# Antibody Fv variants against a glutaredoxin domain-containing protein

The starting design is an antibody Fv modelled against a glutaredoxin domain-containing protein from Caudoviricetes.

Starting design: VH: QITLKESGPTLVKPTQTLTLTCTFSGFSLTTPLMGVSWIRQPPGKALEWLASILWEDVIQYNPSLKSRLTVTKDTSKNQVVLTMTNMDPVDTATYYCARVDKMLIDYWGQGTLVTVSS VL: DIQMTQSPSSLSTSVGDRVTITCRASQDIERALAWYQQKPGKAPKLLIYDATSLQSGVASRFSGSGSGTDFTFTISSLQPEDVATYFCQQYYGGHGTFGQGTKLEIK

Target, possibly one domain of the full protein: MVKVYSKYNCKNCKQVKRLLKFSEIDYVEINVEDNEEAFKYVKEELGFSNLPVIVAQDVEPFEFNSIKVNEFVKSHAHG

Structure prediction before any mutation:
């Protein structure tokens, strides 16, 4: 299961979600502004400050980085 | 200045393979979230997406046509190539390539009419 | 598979009139919708993106509105050079789906 941690009015979150959908990668979006436990997880446990954050099985969680996003998409795409 | 131009044959016979080249300038496929899409438009009909190739070879095809389509790139020439096998008269259309920037198609080539006829 | 239904299919009106064209998505596409102008024999040109944002260099008489499933494209005062086919495209899911187009003519 791919999890995308996001916030409101986030350009990178919007772009990454569209890329995941384009690539037919299913994901669940978790908005950290609506979920205090998710915010703490991302900031305190993972130590990330840049959204979106992607969490998936068999991949180290990562905060927004266009190179890592591309590598993730290529390894998970159904096309 | 961003430009795209389609080139290739304008007449093919049924069952032949169509190869079209998109030559572009003003951007690079090495830029994250940058890409090229192929779209066709039969005379007087709606636009139909065929395929897209994004930076670092993220590729998607129209599922209804996937078995007939191949998209590749030649970064040294700023080119993207579309190959479509087993052409049929119903595939007669104007074929466009277009720039994709962060999933948005923002610049289109002028298009090339490809006629499939005996 | 996200279908886009565009209406009307054709429209004939007078210079100076307000023009309204709509697109409806078969599912919620948020604001991932673009509007294009295509003049006869020419390539499409992007006018509006993200449902409401005007592309650079596009005249201010063009505008877009809506989110979710219902979207509207407006020309506030029709000019002679606006004769074209207009169509929408969603880029929310997959590769994008185009509306069938609206042919706009001047009486």
């Amino acid at each position: 299961m791919v999890k995308v941690y996001s916030k409101y009015n986030c350009k990178n979150c919007k772009q990454v979600k569209r890329l995941l959908k384009f690539s037919e990668i299913d994901y669940v979006e978790i908005n950290v502004e609506d979920n205090e436990e998710a915010f703490k997880y991302v900031k305190e446990e993972l130590g990330f400050s840049n959204l979106p954050v992607i969490v998936a099985q068999d991949v180290e969680p990562f905060e927004f980085n266009s190179i890592k996003v591309n590598e993730f998409v290529k390894s998970h795409a159904h096309g | 200045q961003i430009t795209l131009k389609e080139s290739g044959p304008t007449l093919v016979k049924p069952t032949q393979t169509l190869t079209l080249t998109c030559t572009f300038s003003g951007f690079s496929l090495t830029t994250p979230l940058m890409g090229v899409s192929w779209i066709r438009q039969p005379p007087g009909k709606a636009l139909e997406w065929l395929a897209s190739i994004l930076w670092e070879d993220v590729i998607q095809y129209n599922p209804s046509l996937k078995s007939r389509l191949t998209v590749t790139k030649d970064t040294s020439k700023n080119q993207v190539v579309l190959t479509m096998t087993n052409m049929d008269p119903v595939d007669t259309a104007t074929y466009y390539c277009a720039r994709v920037d962060k999933m948005l198609i923002d610049y289109w080539g002028q298009g090339t009419l490809v006629t499939v006829s005996s | 598979d996200i279908q886009m239904t565009q209406s009307p299919s054709s429209l004939s009106t007078s210079v100076g009139d307000r023009v309204t064209i709509t697109c409806r998505a078969s599912q919620d596409i948020e604001r991932a919708l673009a509007w294009y102008q295509q003049k006869p024999g020419k390539a499409p040109k992007l006018l509006i993106y993200d449902a409401t944002s005007l592309q650079s260099g596009v005249a201010s008489r063009f505008s877009g509105s809506g989110s979710g499933t219902d979207f509207t494209f407006t020309i506030s005062s029709l000019q002679p050079e606006d004769v074209a086919t207009y169509f929408c495209q969603q880029y929310y899911g997959g590769h994008g789906t185009f509306g069938q187009g609206t042919k706009l003519e001047i009486k």

All structures and binding outcomes here are computed predictions, not measurements. Numbering is sequential along each chain, with no antibody scheme. Binder residues are labelled VH or VL, and unlabelled residues belong to the target.

The Fv sits across two helical stretches. On the first, VH S52, L54 and Q60 surround target F22, VH M103 lies against target R18, L19 and F22, and VH L33 and K102 meet target Q15. VL D50 forms salt bridges with K14 and R18, VL Y91 rests on R18, and VL Y92 and G94 hydrogen-bond to target K21. On the second, VH P32 touches S66, while CDR-H2 reaches N70, V73 and K74. This design is the first template, meaning the best so far, on which each candidate is built and against which it is judged.

1. The candidate is VH I59V + VL E30R + VL A32R + VL Y92R. In the template, VH I59 has no steady contact, VL E30 grazes K17, VL A32 grazes R18, and VL Y92 lies along K21 and hydrogen-bonds to it. The predicted effect is negative, and no reliable pose emerges. Arginines facing this basic patch probably meet repulsion, though no single substitution can be blamed.

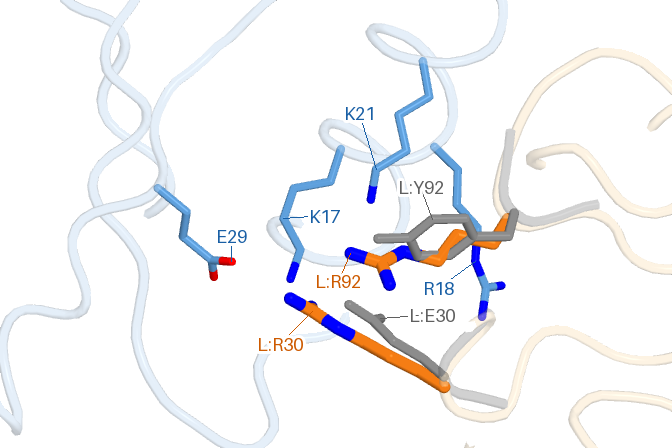
VL Y92R + VL E30R laid onto the template's pose near K17, R18, K21 and E29, with old side chains gray, new ones orange and target residues blue. In every panel, a dashed line is a polar contact in that particular model; the text counts only contacts that most of the models share.

2. Next is VH W55S + VL R31D + VL A32V + VL G94S. VH W55 covers L19 and N70, with a backbone hydrogen bond to N70. VL R31 and VL A32 brush R18, and VL G94 bonds to K21 backbone to backbone. The set is predicted to strengthen binding greatly and becomes the template. VL D31 forms a salt bridge with K14, VL S94 contacts F22 and hydrogen-bonds to E24, and VL V32 still only brushes R18. VH S55 has no steady contact, but VH D57 pairs with K74 and VH V58 shifts from V73 to F22 and S23. Reversing a charge beside the basic patch plausibly helps, although the contributions cannot be separated.

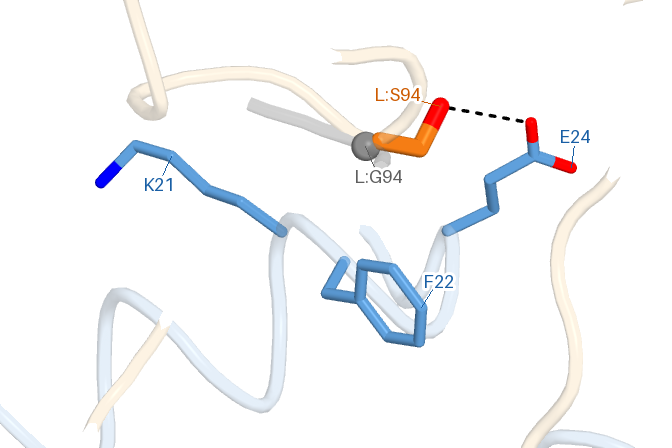
VL G94S with target K21, F22 and E24.

3. VL Y92K replaces a tyrosine that rests against K21. It is predicted to weaken binding, so the tyrosine stays. The new lysine hardly reaches K21, likely because two positive side chains tend to keep apart.

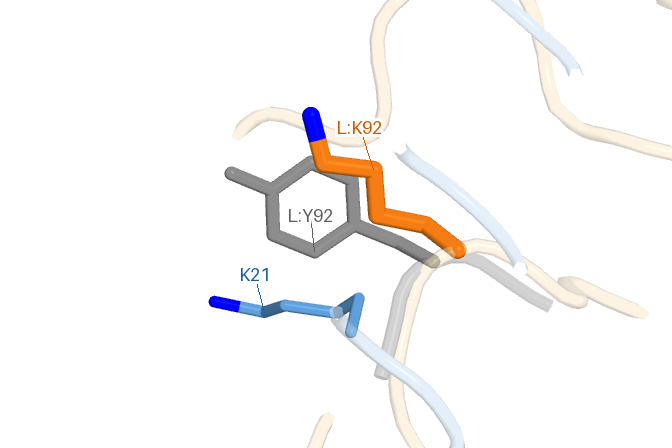
VL Y92K beside target K21.

4. VL D50K changes the aspartate that pairs with K14 and R18. The predicted effect is negative. The lysine finds no steady partner, and the bridge from VL D31 to K14 also disappears. New contacts from VH L33 and VH K102 to R18 do not compensate, suggesting that this patch needs negative charge opposite it.

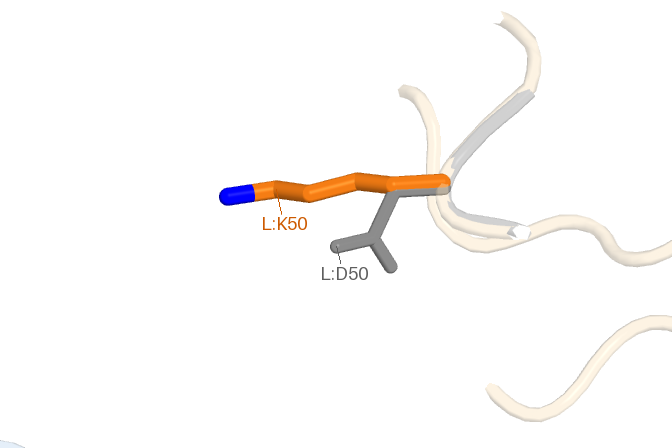
VL D50K, with the old binder laid onto the new pose and no target residue close enough to draw.

5. VL D31K + VL S94R alters the aspartate paired with K14 and the serine that meets F22 and E24. Predicted binding weakens sharply. VL K31 loses steady contact, while VL R94 keeps F22 and forms a salt bridge with E24. Repulsion near K14 is a likely cost, but the bulk of the arginine may contribute too.

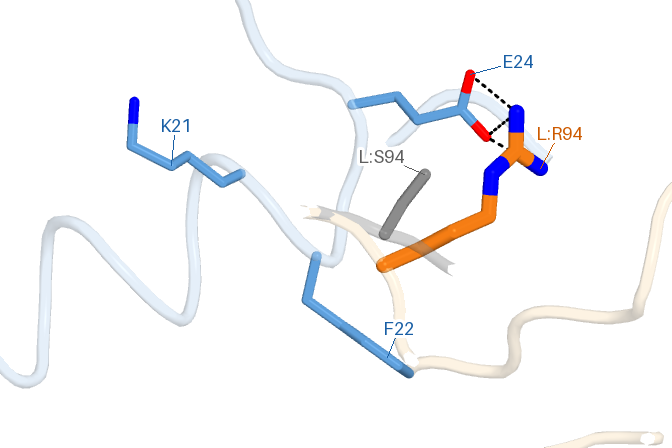
VL S94R among target K21, F22 and E24.

6. This candidate carries VH K102H + VL G93A. VH K102 lies against Q15 and makes a backbone hydrogen bond to R18, while VL G93 skims K21 and F22. The predicted effect is strongly negative. VH H102 keeps the hydrogen bond but leans on R18 in place of Q15, and VL A93 has no lasting contact. These small shifts do not explain so large a loss. The VL loop may need a backbone shape that glycine adopts more easily.

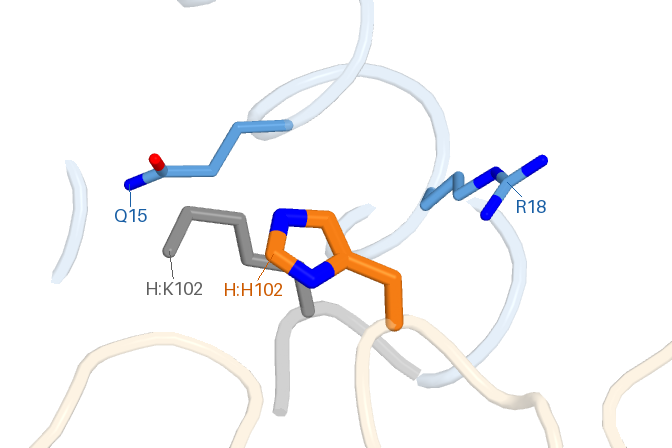
VH K102H with target Q15 and R18.

7. VL Y91H + VL S94R changes the tyrosine on R18 and the serine at F22 and E24. The pair is predicted to weaken binding greatly. VL H91 still meets R18, and VL R94 bridges to E24 but leaves F22. Histidine may offer R18 a poorer aromatic face. Both candidates containing VL S94R fare badly despite its salt bridge, which casts suspicion on it without isolating it.

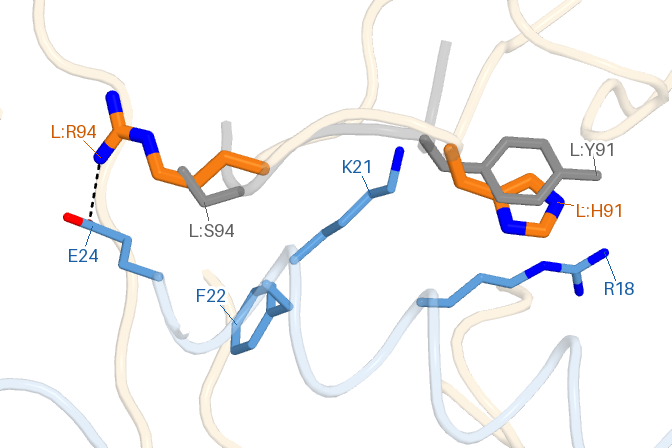
VL S94R + VL Y91H near target R18, K21, F22 and E24.

8. VL Y92W enlarges the aromatic side chain lying against K21. The predicted effect is negative, and the template stands. Tryptophan also rests on K21, so the contacts give no clear reason. The larger ring may simply fit less well.

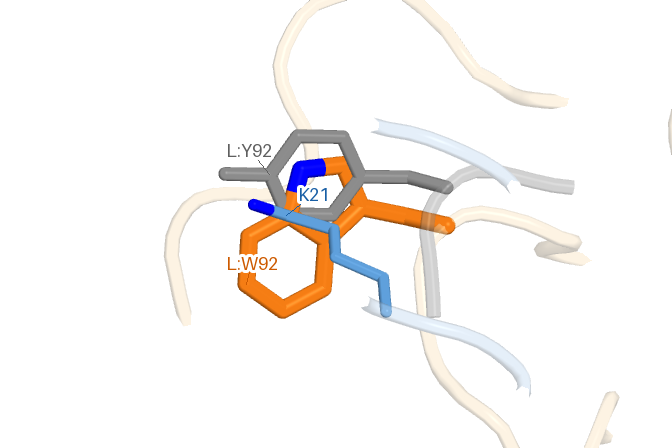
VL Y92W beside target K21.

9. In VH K102L + VL D50W, the original lysine touches Q15 and R18, and the original aspartate bridges to K14 and R18. Binding is predicted to weaken greatly, and the Fv cannot be placed with confidence. Losing the aspartate is a likely cause, given candidate 4, though the leucine's share is unknown.

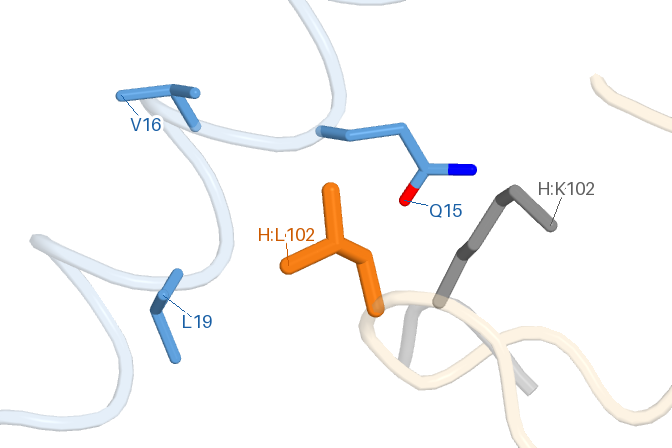
VH K102L with target Q15, V16 and L19.

10. VH L54F + VH K102L changes a leucine against F22 along with the same lysine at Q15 and R18. The predicted effect is strongly negative, again without a dependable pose. Phenylalanine may crowd F22, but VH K102L is common to this candidate and the previous one and could also be responsible.

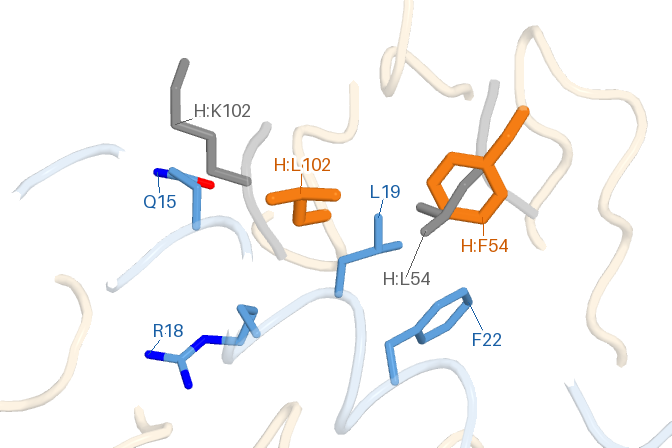
VH K102L + VH L54F near target Q15, R18, L19 and F22.

11. VH V58D puts an acid where valine contacts F22 and S23. It is predicted to weaken binding. The aspartate stays on F22 and hydrogen-bonds to S23, and VL E30 gains a bridge to K17, while VH Q60 loses E24. Stripping water from a carboxylate beside F22 probably costs more than the new bonds return.

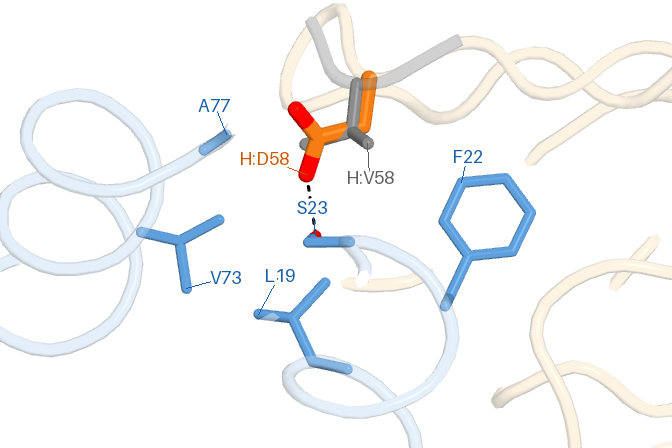
VH V58D with target L19, F22, S23, V73 and A77.

12. VH L33H replaces the CDR-H1 leucine that sits on Q15 and L19. The predicted effect is strongly positive, and this becomes the template. Histidine keeps L19 and trades Q15 for S66 and V69. VH P32 adds I67 and N70, and VH E56 hydrogen-bonds to N70, although VH D57 loses its bridge to K74. A flat, partly polar ring seems to suit this mixed surface, seating VH across both helical stretches.

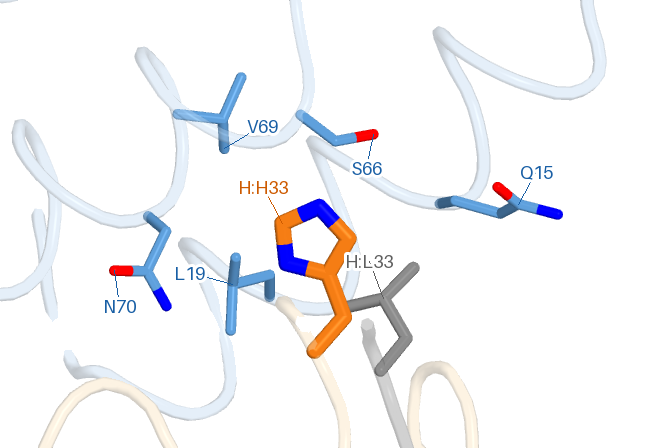
VH L33H among target Q15, L19, S66, V69 and N70.

13. VL Y92Q exchanges the tyrosine on K21 for a neutral amide. Predicted binding is essentially unchanged, and the template keeps tyrosine. Glutamine only grazes K21, so close aromatic contact appears dispensable here. The earlier losses with lysine and tryptophan may therefore reflect charge and size.

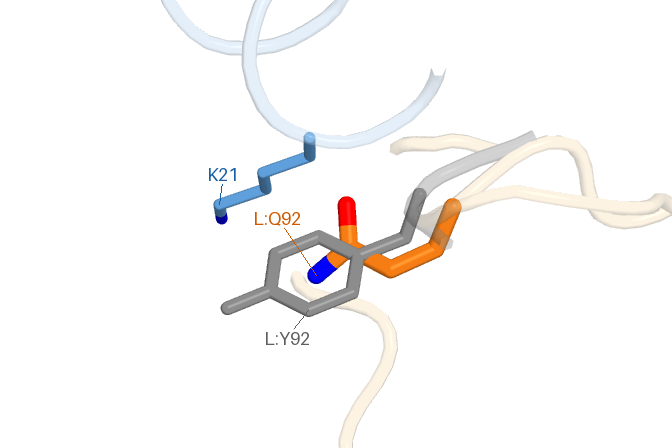
VL Y92Q beside target K21.

14. The candidate is VH S52Y + VH S55A + VH E56I + VL D31I. VH S52 touches F22, and VH S55 skims N70 and K74. VH E56 contacts L19 and V73 and hydrogen-bonds to N70, while VL D31 bridges to K14 and R18. The set is predicted to weaken binding greatly and yields no trustworthy pose. Removing both acids and adding bulk beside F22 are each plausible causes.

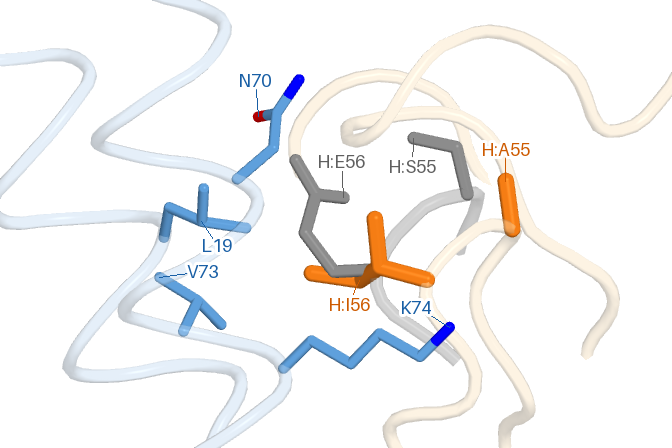
VH E56I + VH S55A near target L19, N70, V73 and K74.

15. VL V32A + VL G96W shortens a valine resting on R18 and enlarges a CDR-L3 glycine that has no steady contact. The predicted effect is positive, and both substitutions enter the template. VL A32, the starting residue again, only brushes R18, while VL W96 reaches F22. The gain probably comes from enclosing that ring more fully, though neither substitution is tested alone.

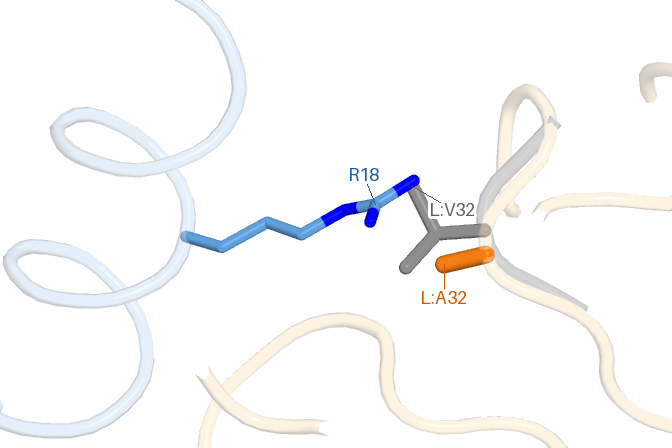
VL V32A beside target R18.

16. VH K102F replaces the lysine that contacts Q15. The predicted effect is neutral, so lysine stays. Phenylalanine spreads over Q15, V16 and L19, but VH H33 loses L19 and VH S55 loses its hydrogen bond to N70. Gains and losses may cancel, and a positive charge seems unnecessary at this position.

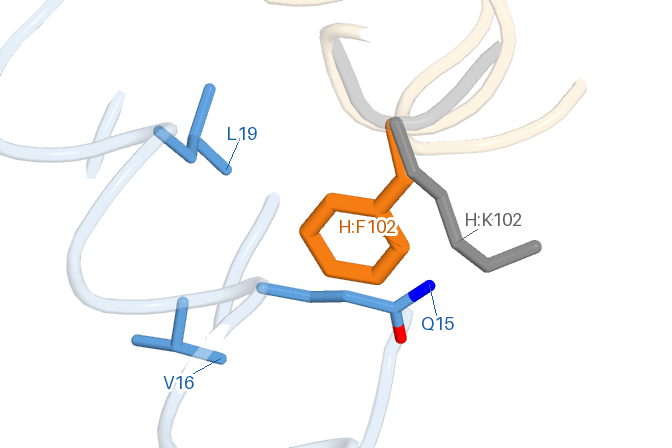
VH K102F with target Q15, V16 and L19.

17. This candidate combines VH P32K + VH V58I + VH M103I + VL A32D. VH P32 lies on S66, I67 and N70, VH V58 on F22 and S23, and VH M103 on R18, L19 and F22, while VL A32 grazes R18. The set is predicted to weaken binding. The new VH residues keep those partners, VH I58 adds V73 and A77, and VL D32 bridges to R18 and K21. However, VH H33 loses L19 and V69, VH S55 loses its bond to N70, and VL E30, while pairing with K17, nears the like-charged E29. Unseating the histidine may outweigh the additions.

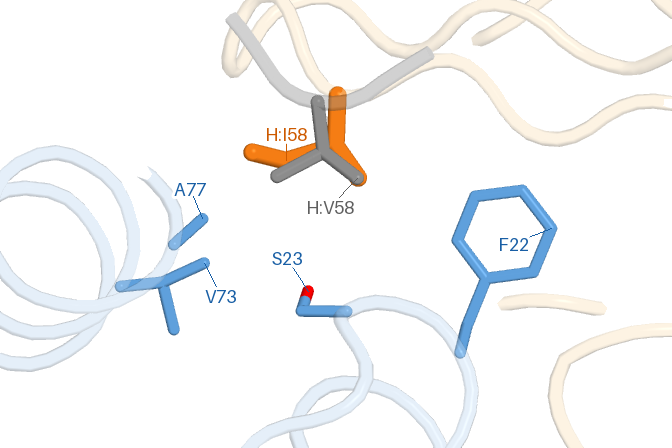
VH V58I with target F22, S23, V73 and A77.

18. Next is VH H33A + VH L54I + VH S55F + VH D57Q. VH H33 spans L19, S66, V69 and N70, VH L54 meets F22, VH S55 hydrogen-bonds to N70, and VH D57 skims K74. The predicted effect is negative. VH A33 only brushes Q15 and N70, VH I54 keeps F22, VH F55 lies on N70 and K74, and VH Q57 still skims K74. VH P32 loses N70, and VH E56 loses L19 and its bond to N70. Removing the histidine is a likely cost, consistent with candidate 12.

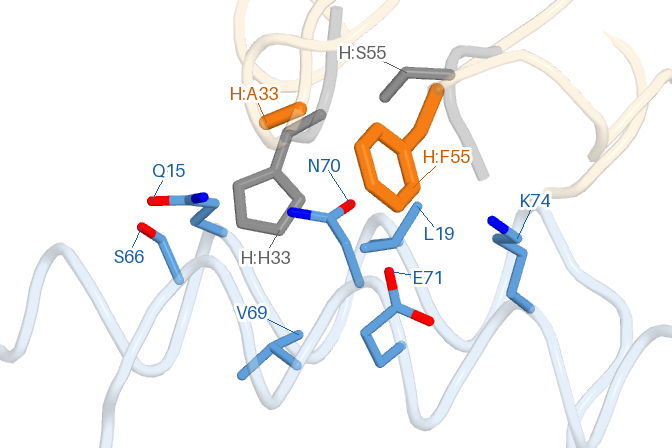
VH H33A + VH S55F near target Q15, L19, S66, V69, N70, E71 and K74.

The best design overall is candidate 15, which has a confidently modelled interface and is predicted to bind far more strongly than the start. It carries VH L33H + VH W55S + VL R31D + VL G94S + VL G96W.

Final design: VH: QITLKESGPTLVKPTQTLTLTCTFSGFSLTTPHMGVSWIRQPPGKALEWLASILSEDVIQYNPSLKSRLTVTKDTSKNQVVLTMTNMDPVDTATYYCARVDKMLIDYWGQGTLVTVSS VL: DIQMTQSPSSLSTSVGDRVTITCRASQDIEDALAWYQQKPGKAPKLLIYDATSLQSGVASRFSGSGSGTDFTFTISSLQPEDVATYFCQQYYGSHWTFGQGTKLEIK

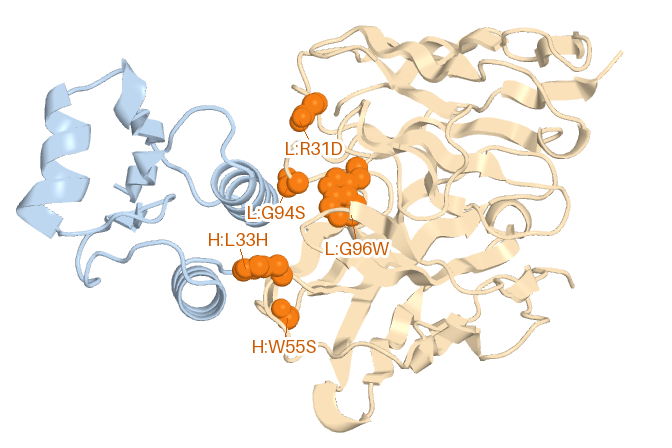
The whole final complex, with the target pale blue, the binder pale orange and side chains that differ from the start as orange spheres.

The predictions favor a binder that surrounds target F22 with uncharged side chains: hydrophobic VH L54, VH V58, VH M103 and VL W96, alongside polar VH S52, VH Q60 and VL S94, the last also bonding to E24. Opposite K14 and R18 they favor acids at VL 31 and VL 50, with VL Y91 lying against R18. Between L19 and the helix bearing S66 and N70, they prefer histidine at VH 33, the clearest gain from a single substitution, supported by VH P32 and by hydrogen bonds from VH S55 and VH E56 to N70. VL 92 accepts tyrosine or glutamine, and VH 102 lysine or phenylalanine.

The predictions disfavor added positive charge on VL facing K14, R18 and K21, an acid at VH 58, and tryptophan at VL 92. Arginine at VL 94 and large rings at VH 52 or VH 54 also look unfavorable, though they appear only in combinations. Extra contacts seem to improve predicted binding mainly when the existing ones around F22, the basic patch and VH H33 stay in place.